The target was the flagellar biosynthesis protein FliW from Arcobacteraceae.

Target sequence: MYKVVLPILGFENVETLEIEKLDDLMSFLILGEKTKMSVVNIDGLSKVSFDFQIDEDVLEKLKIKSRDDFNIYFSVVSQNPVEYSIINLVSPIFINEKEKLIGQYVTSEKVEPYLASINKCSTIQ

Starting minibinder sequence: SNAEEARAIADLAKIFIFLVKQQGLDNTKEIRKLIKELKKAIREWEKNPGSKELIQRVIEAKQRLIEGLHQ

Backbone model:
Amino acid sequence: MYKVVLPILGFENVETLEIEKLDDLMSFLILGEKTKMSVVNIDGLSKVSFDFQIDEDVLEKLKIKSRDDFNIYFSVVSQNPVEYSIINLVSPIFINEKEKLIGQYVTSEKVEPYLASINKCSTIQ
Amino acid sequence: SNAEEARAIADLAKIFIFLVKQQGLDNTKEIRKLIKELKKAIREWEKNPGSKELIQRVIEAKQRLIEGLHQ
């Protein structure tokens, strides 16, 4: 059971949730009886870096003292073929596994939200 | 629904395979074999998407790949 300390967009009434880990990179956030959100760990997205500063209030709510205290996830919408699946890079989701805390970070610094396909977020081969 | 969940599981397994390959983690014969087995399980599920047994086989094949990647 995870405590939601920053609201999940579109699910602001959800105060606790479960996380179903599917593999090292992919998980479901269980947002309701029949509602699951697919998320991908930034570790699978080699062309995506986390390089903006997190507000002190956000760090305090998530009990984050260093990068090792949390994992960064993005919502994903599957496409066919899967290389074109769409990743929401505008609003990352932070998870502190030790403290069982989750929050969606939305920064006012972004001028335009953007979506990217998963193949653009991974290594070119 | 169960059908929507199974589709999501299969799609995310395909995404996982894609990302594993993009990271170059398919660098041994054993990992490539486990990927082949997972792809086969997904294809079998696609032939009968309502089968709870077949989606469970996808989950199990992915678990074996995960374990292989961790050693």
């Amino acid at each position: 059971m995870y405590k939601v300390v920053l609201p999940i967009l579109g699910f602001e009434n959800v105060e606790t949730l479960e996380i179903e880990k599917l593999d090292d990179l992919m998980s479901f956030l269980i947002l309701g009886e029949k509602t699951k959100m697919s998320v991908v760990n930034i570790d699978g997205l080699s062309k995506v870096s986390f390089d903006f500063q997190i507000d002190e209030d956000v760090l305090e709510k998530l009990k984050i003292k260093s990068r090792d205290d949390f994992n960064i996830y993005f919502s994903v919408v599957s496409q066919n073929p899967v290389e074109y699946s769409i990743i929401n890079l505008v609003s990352p989701i932070f998870i502190n596994e030790k403290e069982k805390l989750i929050g969606q970070y939305v920064t006012s610094e972004k001028v335009e939200p953007y979506l990217a396909s998963i193949n653009k977020c991974s290594t070119i081969q | 629904s169960n059908a929507e969940e199974a589709r999501a599981i299969a799609d995310l397994a395909k995404i996982f395979i894609f990302l594993v390959k993009q990271q170059g983690l398919d660098n041994t014969k054993e990992i490539r074999k486990l990927i082949k087995e997972l792809k086969k399980a997904i294809r079998e599920w696609e032939k009968n998407p309502g089968s709870k047994e077949l989606i469970q086989r996808v989950i199990e094949a992915k678990q074996r790949l995960i374990e292989g990647l961790h050693q």

Every structure and outcome described here is a computed prediction, with no affinity measurement behind it.

## Variant 1: L19M

The L19M replacement was predicted to be deleterious. In the binder's first helix, Leu19 had rested against the target's Leu25 and Ile118, whereas the methionine variant could not be placed reliably. A compact, branched side chain may fit these aliphatic partners better than a long, flexible one. The starting design remained the running best.

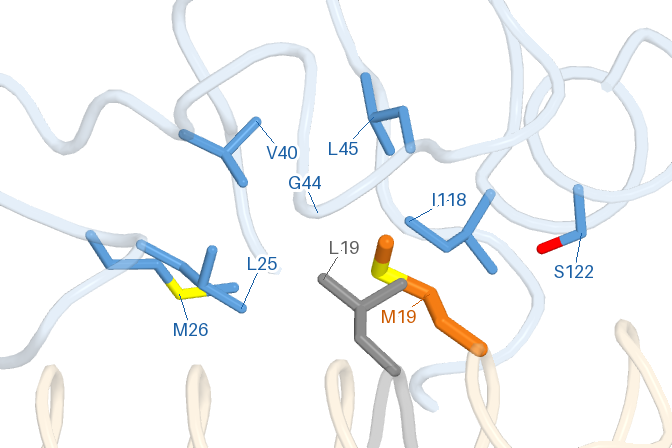
L19M, with the old side chain in gray, the new one in orange, and target residues including Leu25 and Ile118 in blue. In every panel, a dashed line is a polar contact in that particular model; only those that persist from model to model count as bonds in the text.

## Variant 2: A8D and F18Y

With A8D and F18Y, predicted affinity decreased. Binder Ala8 had lain against target Phe28, and binder Phe18 against target Glu83, Ile118 and Asn119. Both replacements added polarity to the first helix, but the variant's position was too uncertain for contacts to explain the decline. Neither was kept.

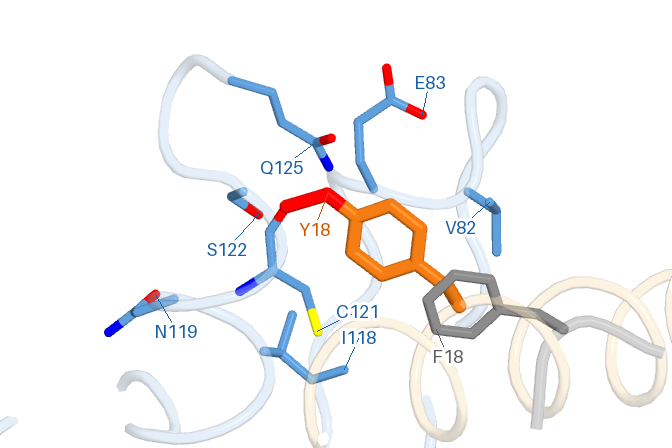
F18Y near target Glu83, Ile118 and Asn119.

## Variant 3: E5N, I9W and I66H

Together, E5N, I9W and I66H were predicted to be severely damaging. Binder Glu5 had formed a salt bridge with target Lys36, though close to the like-charged Glu20. Binder Ile9 had touched target Phe28, and Ile66, in the third helix, target Asp23. No dependable binding mode remained. Tryptophan's bulk or the other changes could have been responsible, and all were discarded.

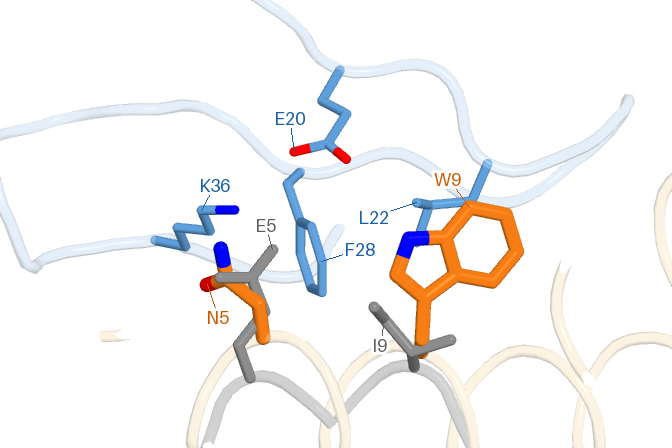
E5N and I9W, overlaid on the earlier pose, near target Glu20, Phe28 and Lys36.

## Variant 4: K14N, F18L and Q23P

After K14N, F18L and Q23P, the modelled interface deteriorated sharply, and the variant was dropped. Binder Lys14 had leaned on target Val82, and binder Gln23 had hydrogen-bonded to the backbone of target Asp43. Proline cannot offer that bond, and leucine removed the ring at binder position 18. Without a trustworthy complex, these possible costs could not be separated.

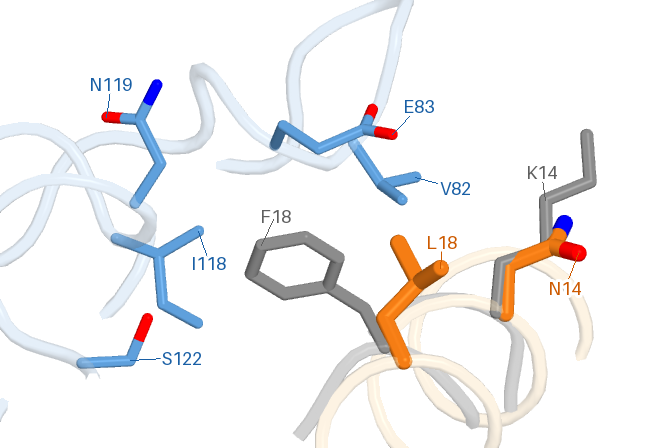
F18L and K14N, overlaid on the earlier pose, near target Val82, Glu83 and Ile118.

## Variant 5: F16H

F16H alone was predicted to be strongly deleterious. Binder Phe16 had covered Asp23 and Leu25 in a target loop, and with histidine the binder found no convincing placement. The site appeared to need a large nonpolar face, which the smaller, polar imidazole lacks. Phenylalanine stayed.

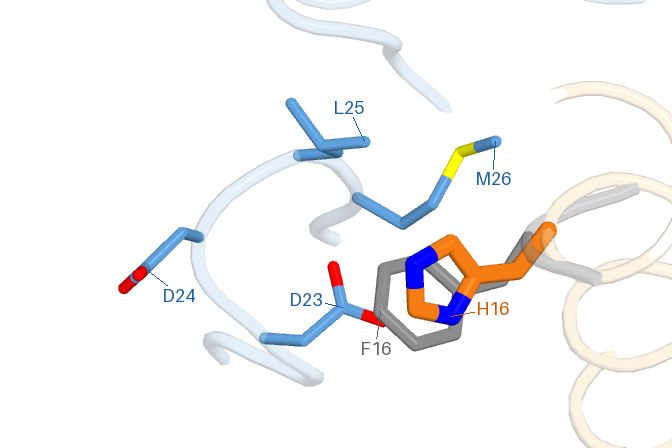
F16H beside target Asp23, Asp24, Leu25 and Met26.

## Variant 6: E5K, L12V and F16L

Combining E5K, L12V and F16L lowered predicted affinity. Binder Leu12 had contacted target Leu22, Met26, Phe28 and Ser38, but the variant's contacts were unresolved. Lysine reversed the charge that had faced target Lys36, and leucine removed the binder's Phe16 ring. The latter loss was consistent with F16H, though not isolated here. The starting design remained the running best.

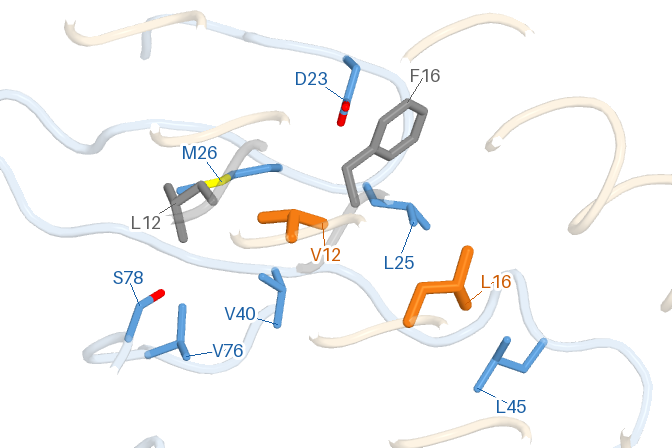
L12V and F16L near target Asp23, Leu25 and Met26.

## Variant 7: D11E, Q22T and Q23K

The combination of D11E, Q22T and Q23K was predicted to be advantageous. Binder Glu11 preserved the contact with target Ser78, and binder Lys23 the hydrogen bond to the target's Asp43 backbone.

The clearest difference lay at binder position 22. Glutamine had only rested on target Ser122, whereas threonine hydrogen-bonded to it, reached Thr123 and Ile124, and made a main-chain hydrogen bond with Gln125. Its hydroxyl and methyl groups plausibly suited this partly polar tail, although its contribution was not isolated. This variant became the running best.

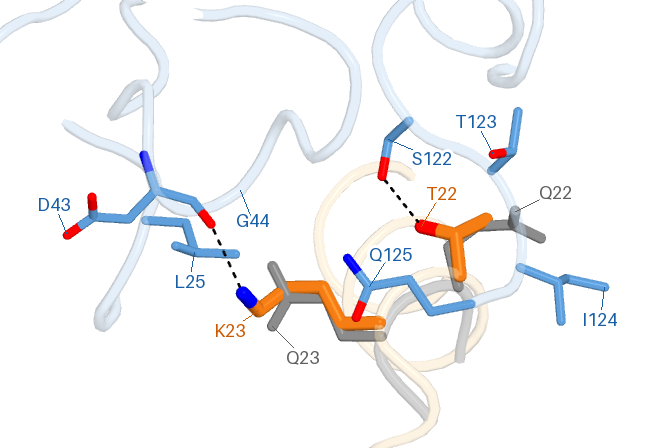
Q22T and Q23K with target Asp43 and the segment from Ser122 to Gln125.

## Variant 8: A8S, E11F and L12N

The modelled interface deteriorated with A8S, E11F and L12N. Binder Ser8 still met target Phe28, and binder Phe11 extended beyond target Ser78 to Val82 and Ser85. Binder Asn12 retained only target Leu22 and Phe28. Placing an amide against these nonpolar residues may have outweighed both the new contacts and the disappearance of binder Glu5's close approach to target Glu20. The replacements were rejected.

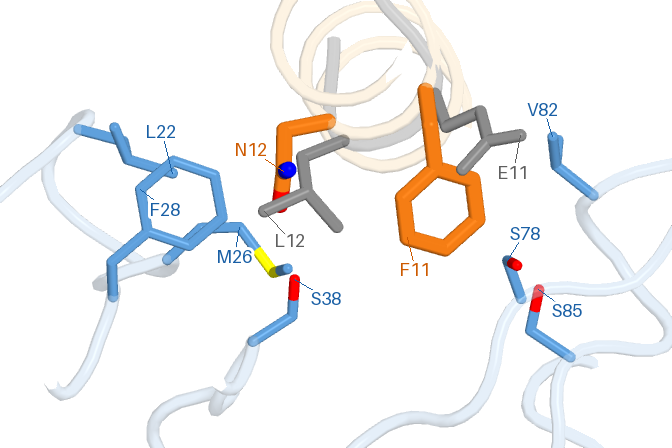
L12N and E11F near target Leu22, Phe28, Ser78 and Val82.

## Variant 9: I15G, F16Y and K21L

I15G, F16Y and K21L brought a steep fall in predicted affinity and were not retained. Binder Ile15 had spanned target Met26 and Val82, while binder Lys21 had only grazed target Ile124. The variant had no well-defined orientation. Glycine removes a hydrophobic side chain and tends to weaken helices, making it a likely contributor, but the hydroxyl added at position 16 may also have mattered.

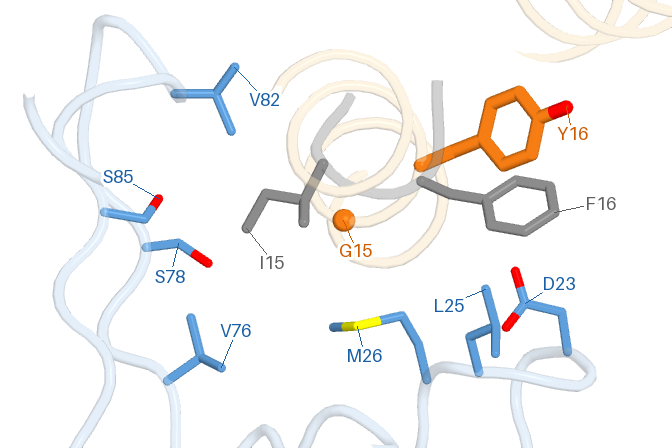
I15G and F16Y near target Leu25, Met26 and Val82.

## Variant 10: L12P

L12P was predicted to be beneficial. Binder Pro12 kept leucine's contacts with target Leu22, Met26 and Phe28 but not Ser38. Nearby, binder Glu5 lost both its salt bridge to target Lys36 and its unfavorable proximity to Glu20.

Proline usually strains a helix, and these contacts did not clearly explain the gain. Its compact nonpolar ring may have suited the hydrophobic patch, or adjusted the start of the helix. The variant became the running best.

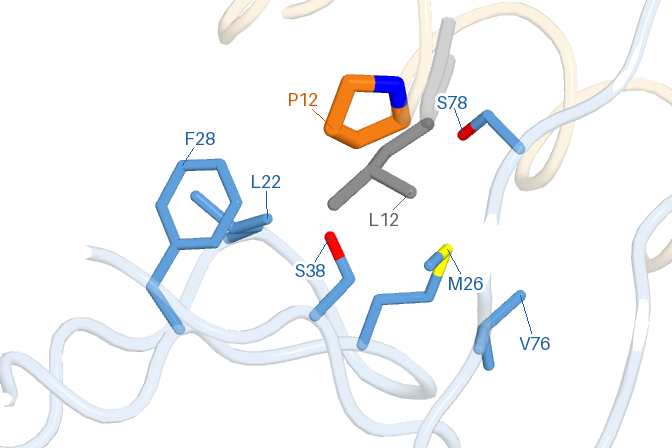
L12P against target Leu22, Met26 and Phe28.

## Variant 11: E11A and G24N

The pair E11A and G24N was predicted to be highly damaging. Binder Ala11 scarcely reached target Ser78, which glutamate had contacted, and the binder shifted on the target. Binder Asn24, in a loop, only brushed target Gln125, as glycine had. Either the shortened side chain or reduced loop flexibility could have caused the shift. The running best was unchanged.

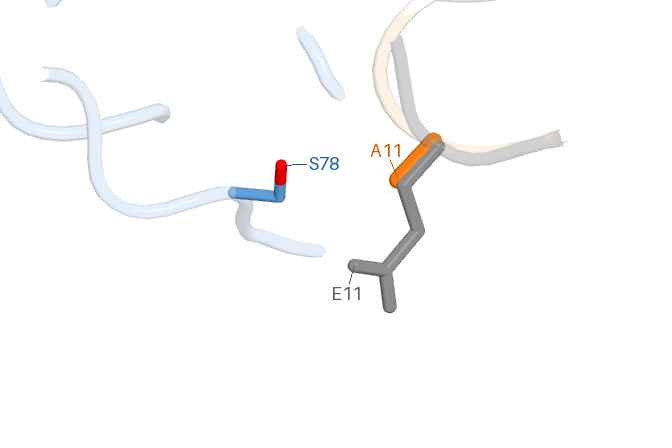
E11A opposite target Ser78.

## Variant 12: A8D and F18Y

When A8D and F18Y were made in the current running best, predicted affinity increased. Binder Ala8 had by now been only marginally in contact with target Phe28; aspartate lay against that ring and formed a salt bridge with target Lys36. Binder Tyr18 kept target Glu83, Ile118 and Asn119 but lost Ile124. Elsewhere, binder Thr22 regained its hydrogen bond to target Ser122, and binder Pro12 lost contact with target Met26.

The same pair had been predicted to be deleterious in the starting design, so its effect depended on context. Perhaps Asp8 became useful once Glu5 had released target Lys36, though neither replacement was tested alone. Both entered the running best.

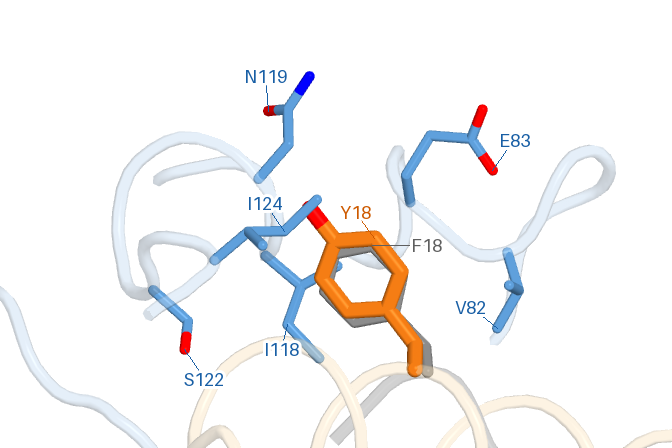
F18Y with target Glu83, Ile118, Asn119 and Ile124.

## Variant 13: E11K, K14R and K62S

With E11K, K14R and K62S, the modelled interface deteriorated greatly. Binder Glu11 and Lys14 had adjoined target Ser78 and Val82, respectively, and Lys62 in the third helix had formed a salt bridge with target Asp23. No credible complex emerged. Serine could not sustain that bridge, but the charge reversal or bulkier arginine might also have contributed. None was carried forward.

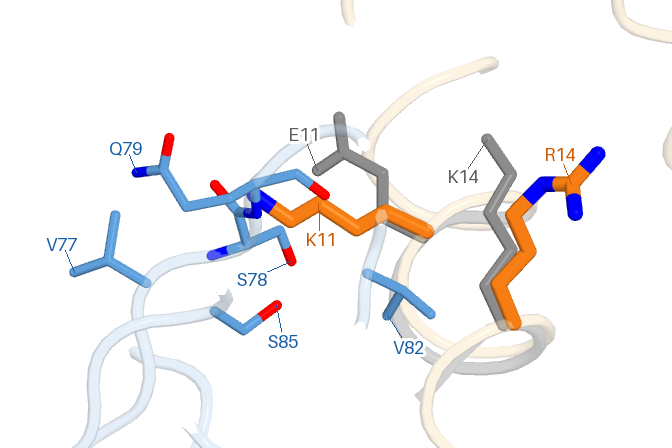
E11K and K14R, overlaid on the earlier pose, near target Ser78 and Val82.

## Variant 14: K14G, F16M and L19F

Predicted affinity dropped markedly with K14G, F16M and L19F, and the variant was set aside. Its placement was unreliable. Glycine removed the side chain that had met target Val82, and the other replacements reshaped both binder residues facing target Leu25. As both stayed nonpolar, shape may have mattered there as well as hydrophobicity.

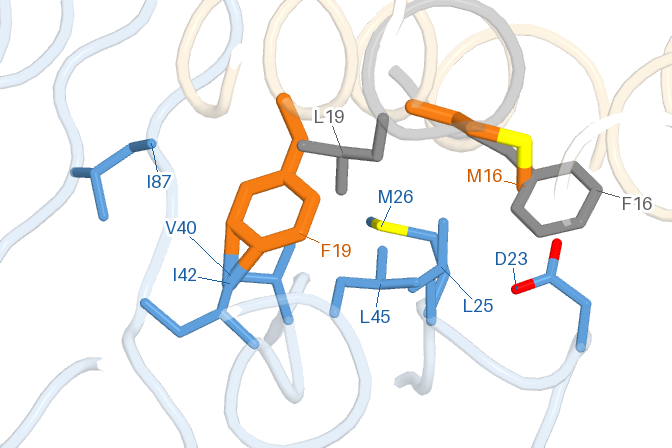
L19F and F16M near target Asp23, Leu25 and Met26.

## Variant 15: K62L

On its own, K62L was predicted to be very damaging. Binder Lys62 had lain along target Asp23 and balanced its charge; with leucine, the binding mode became uncertain. Together with the K62S variant, this suggested that the acidic loop needed a positive partner. Lysine was retained.

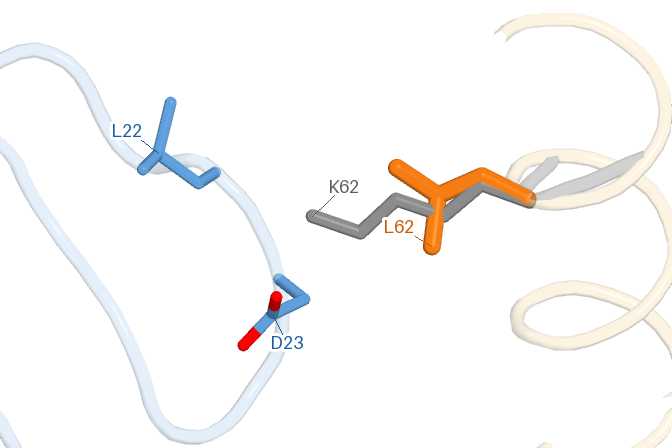
K62L, overlaid on the earlier pose, beside target Leu22 and Asp23.

## Variant 16: D8F and T22L

D8F and T22L were jointly predicted to be deleterious. Binder Phe8 touched target Phe28 and Lys36 but could not form the salt bridge. Binder Leu22 contacted target Ile118, giving up threonine's hydrogen bond to Ser122 and its contacts from Ser122 to Ile124. Nonpolar contact apparently failed to compensate for the lost polar interactions, and neither replacement was kept.

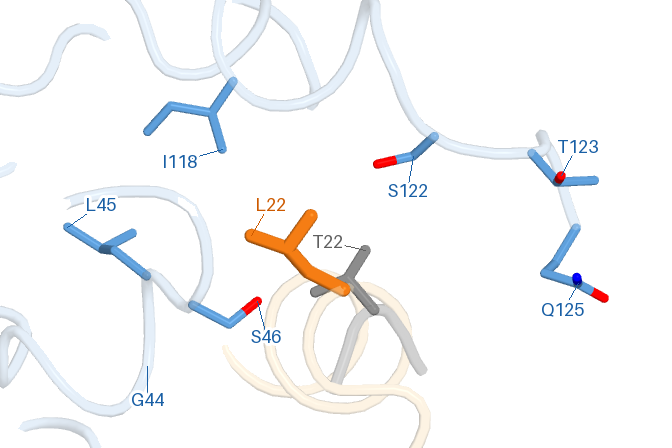
T22L near target Ile118, Ser122 and Thr123.

## What the predictions favor

Variant 12 was the best overall, carrying A8D, D11E, L12P, F18Y, Q22T and Q23K. Its interface was modelled with confidence, and its predicted affinity was far above that of the starting design.

Final sequence: SNAEEARDIAEPAKIFIYLVKTKGLDNTKEIRKLIKELKKAIREWEKNPGSKELIQRVIEAKQRLIEGLHQ

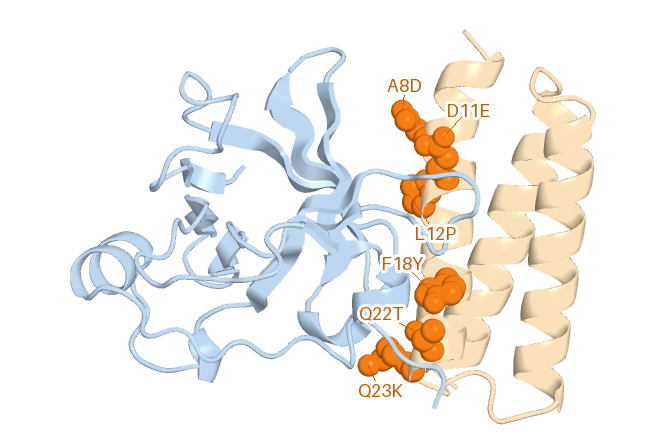
The final complex, with the target in pale blue, the binder in pale orange and side chains differing from the start as orange spheres.

The predictions favored a nonpolar center on the binder's first helix: Pro12 against target Leu22 and Phe28, Ile15 against Met26 and Val82, Phe16 against Leu25, and Leu19 against Leu25 and Ile118. In the third helix, they favored a positive charge at position 62 for target Asp23, accompanied by Ile66 and by a hydrogen bond from His70 to target Asp24. Single replacements gave the firmest evidence at binder positions 12, 16, 19 and 62.

Around this center, combined replacements supported an acid at binder position 8 for target Lys36, glutamate at 11 beside Ser78, an aromatic ring at 18 against Ile118, a small hydroxyl-bearing residue at 22 for Ser122, and a hydrogen-bond donor at 23 for the Asp43 backbone. The predictions argued against removing the charge of Lys62, altering Phe16 or Leu19, putting glycine in the contacting helix, and exchanging polar partnerships for hydrophobic bulk.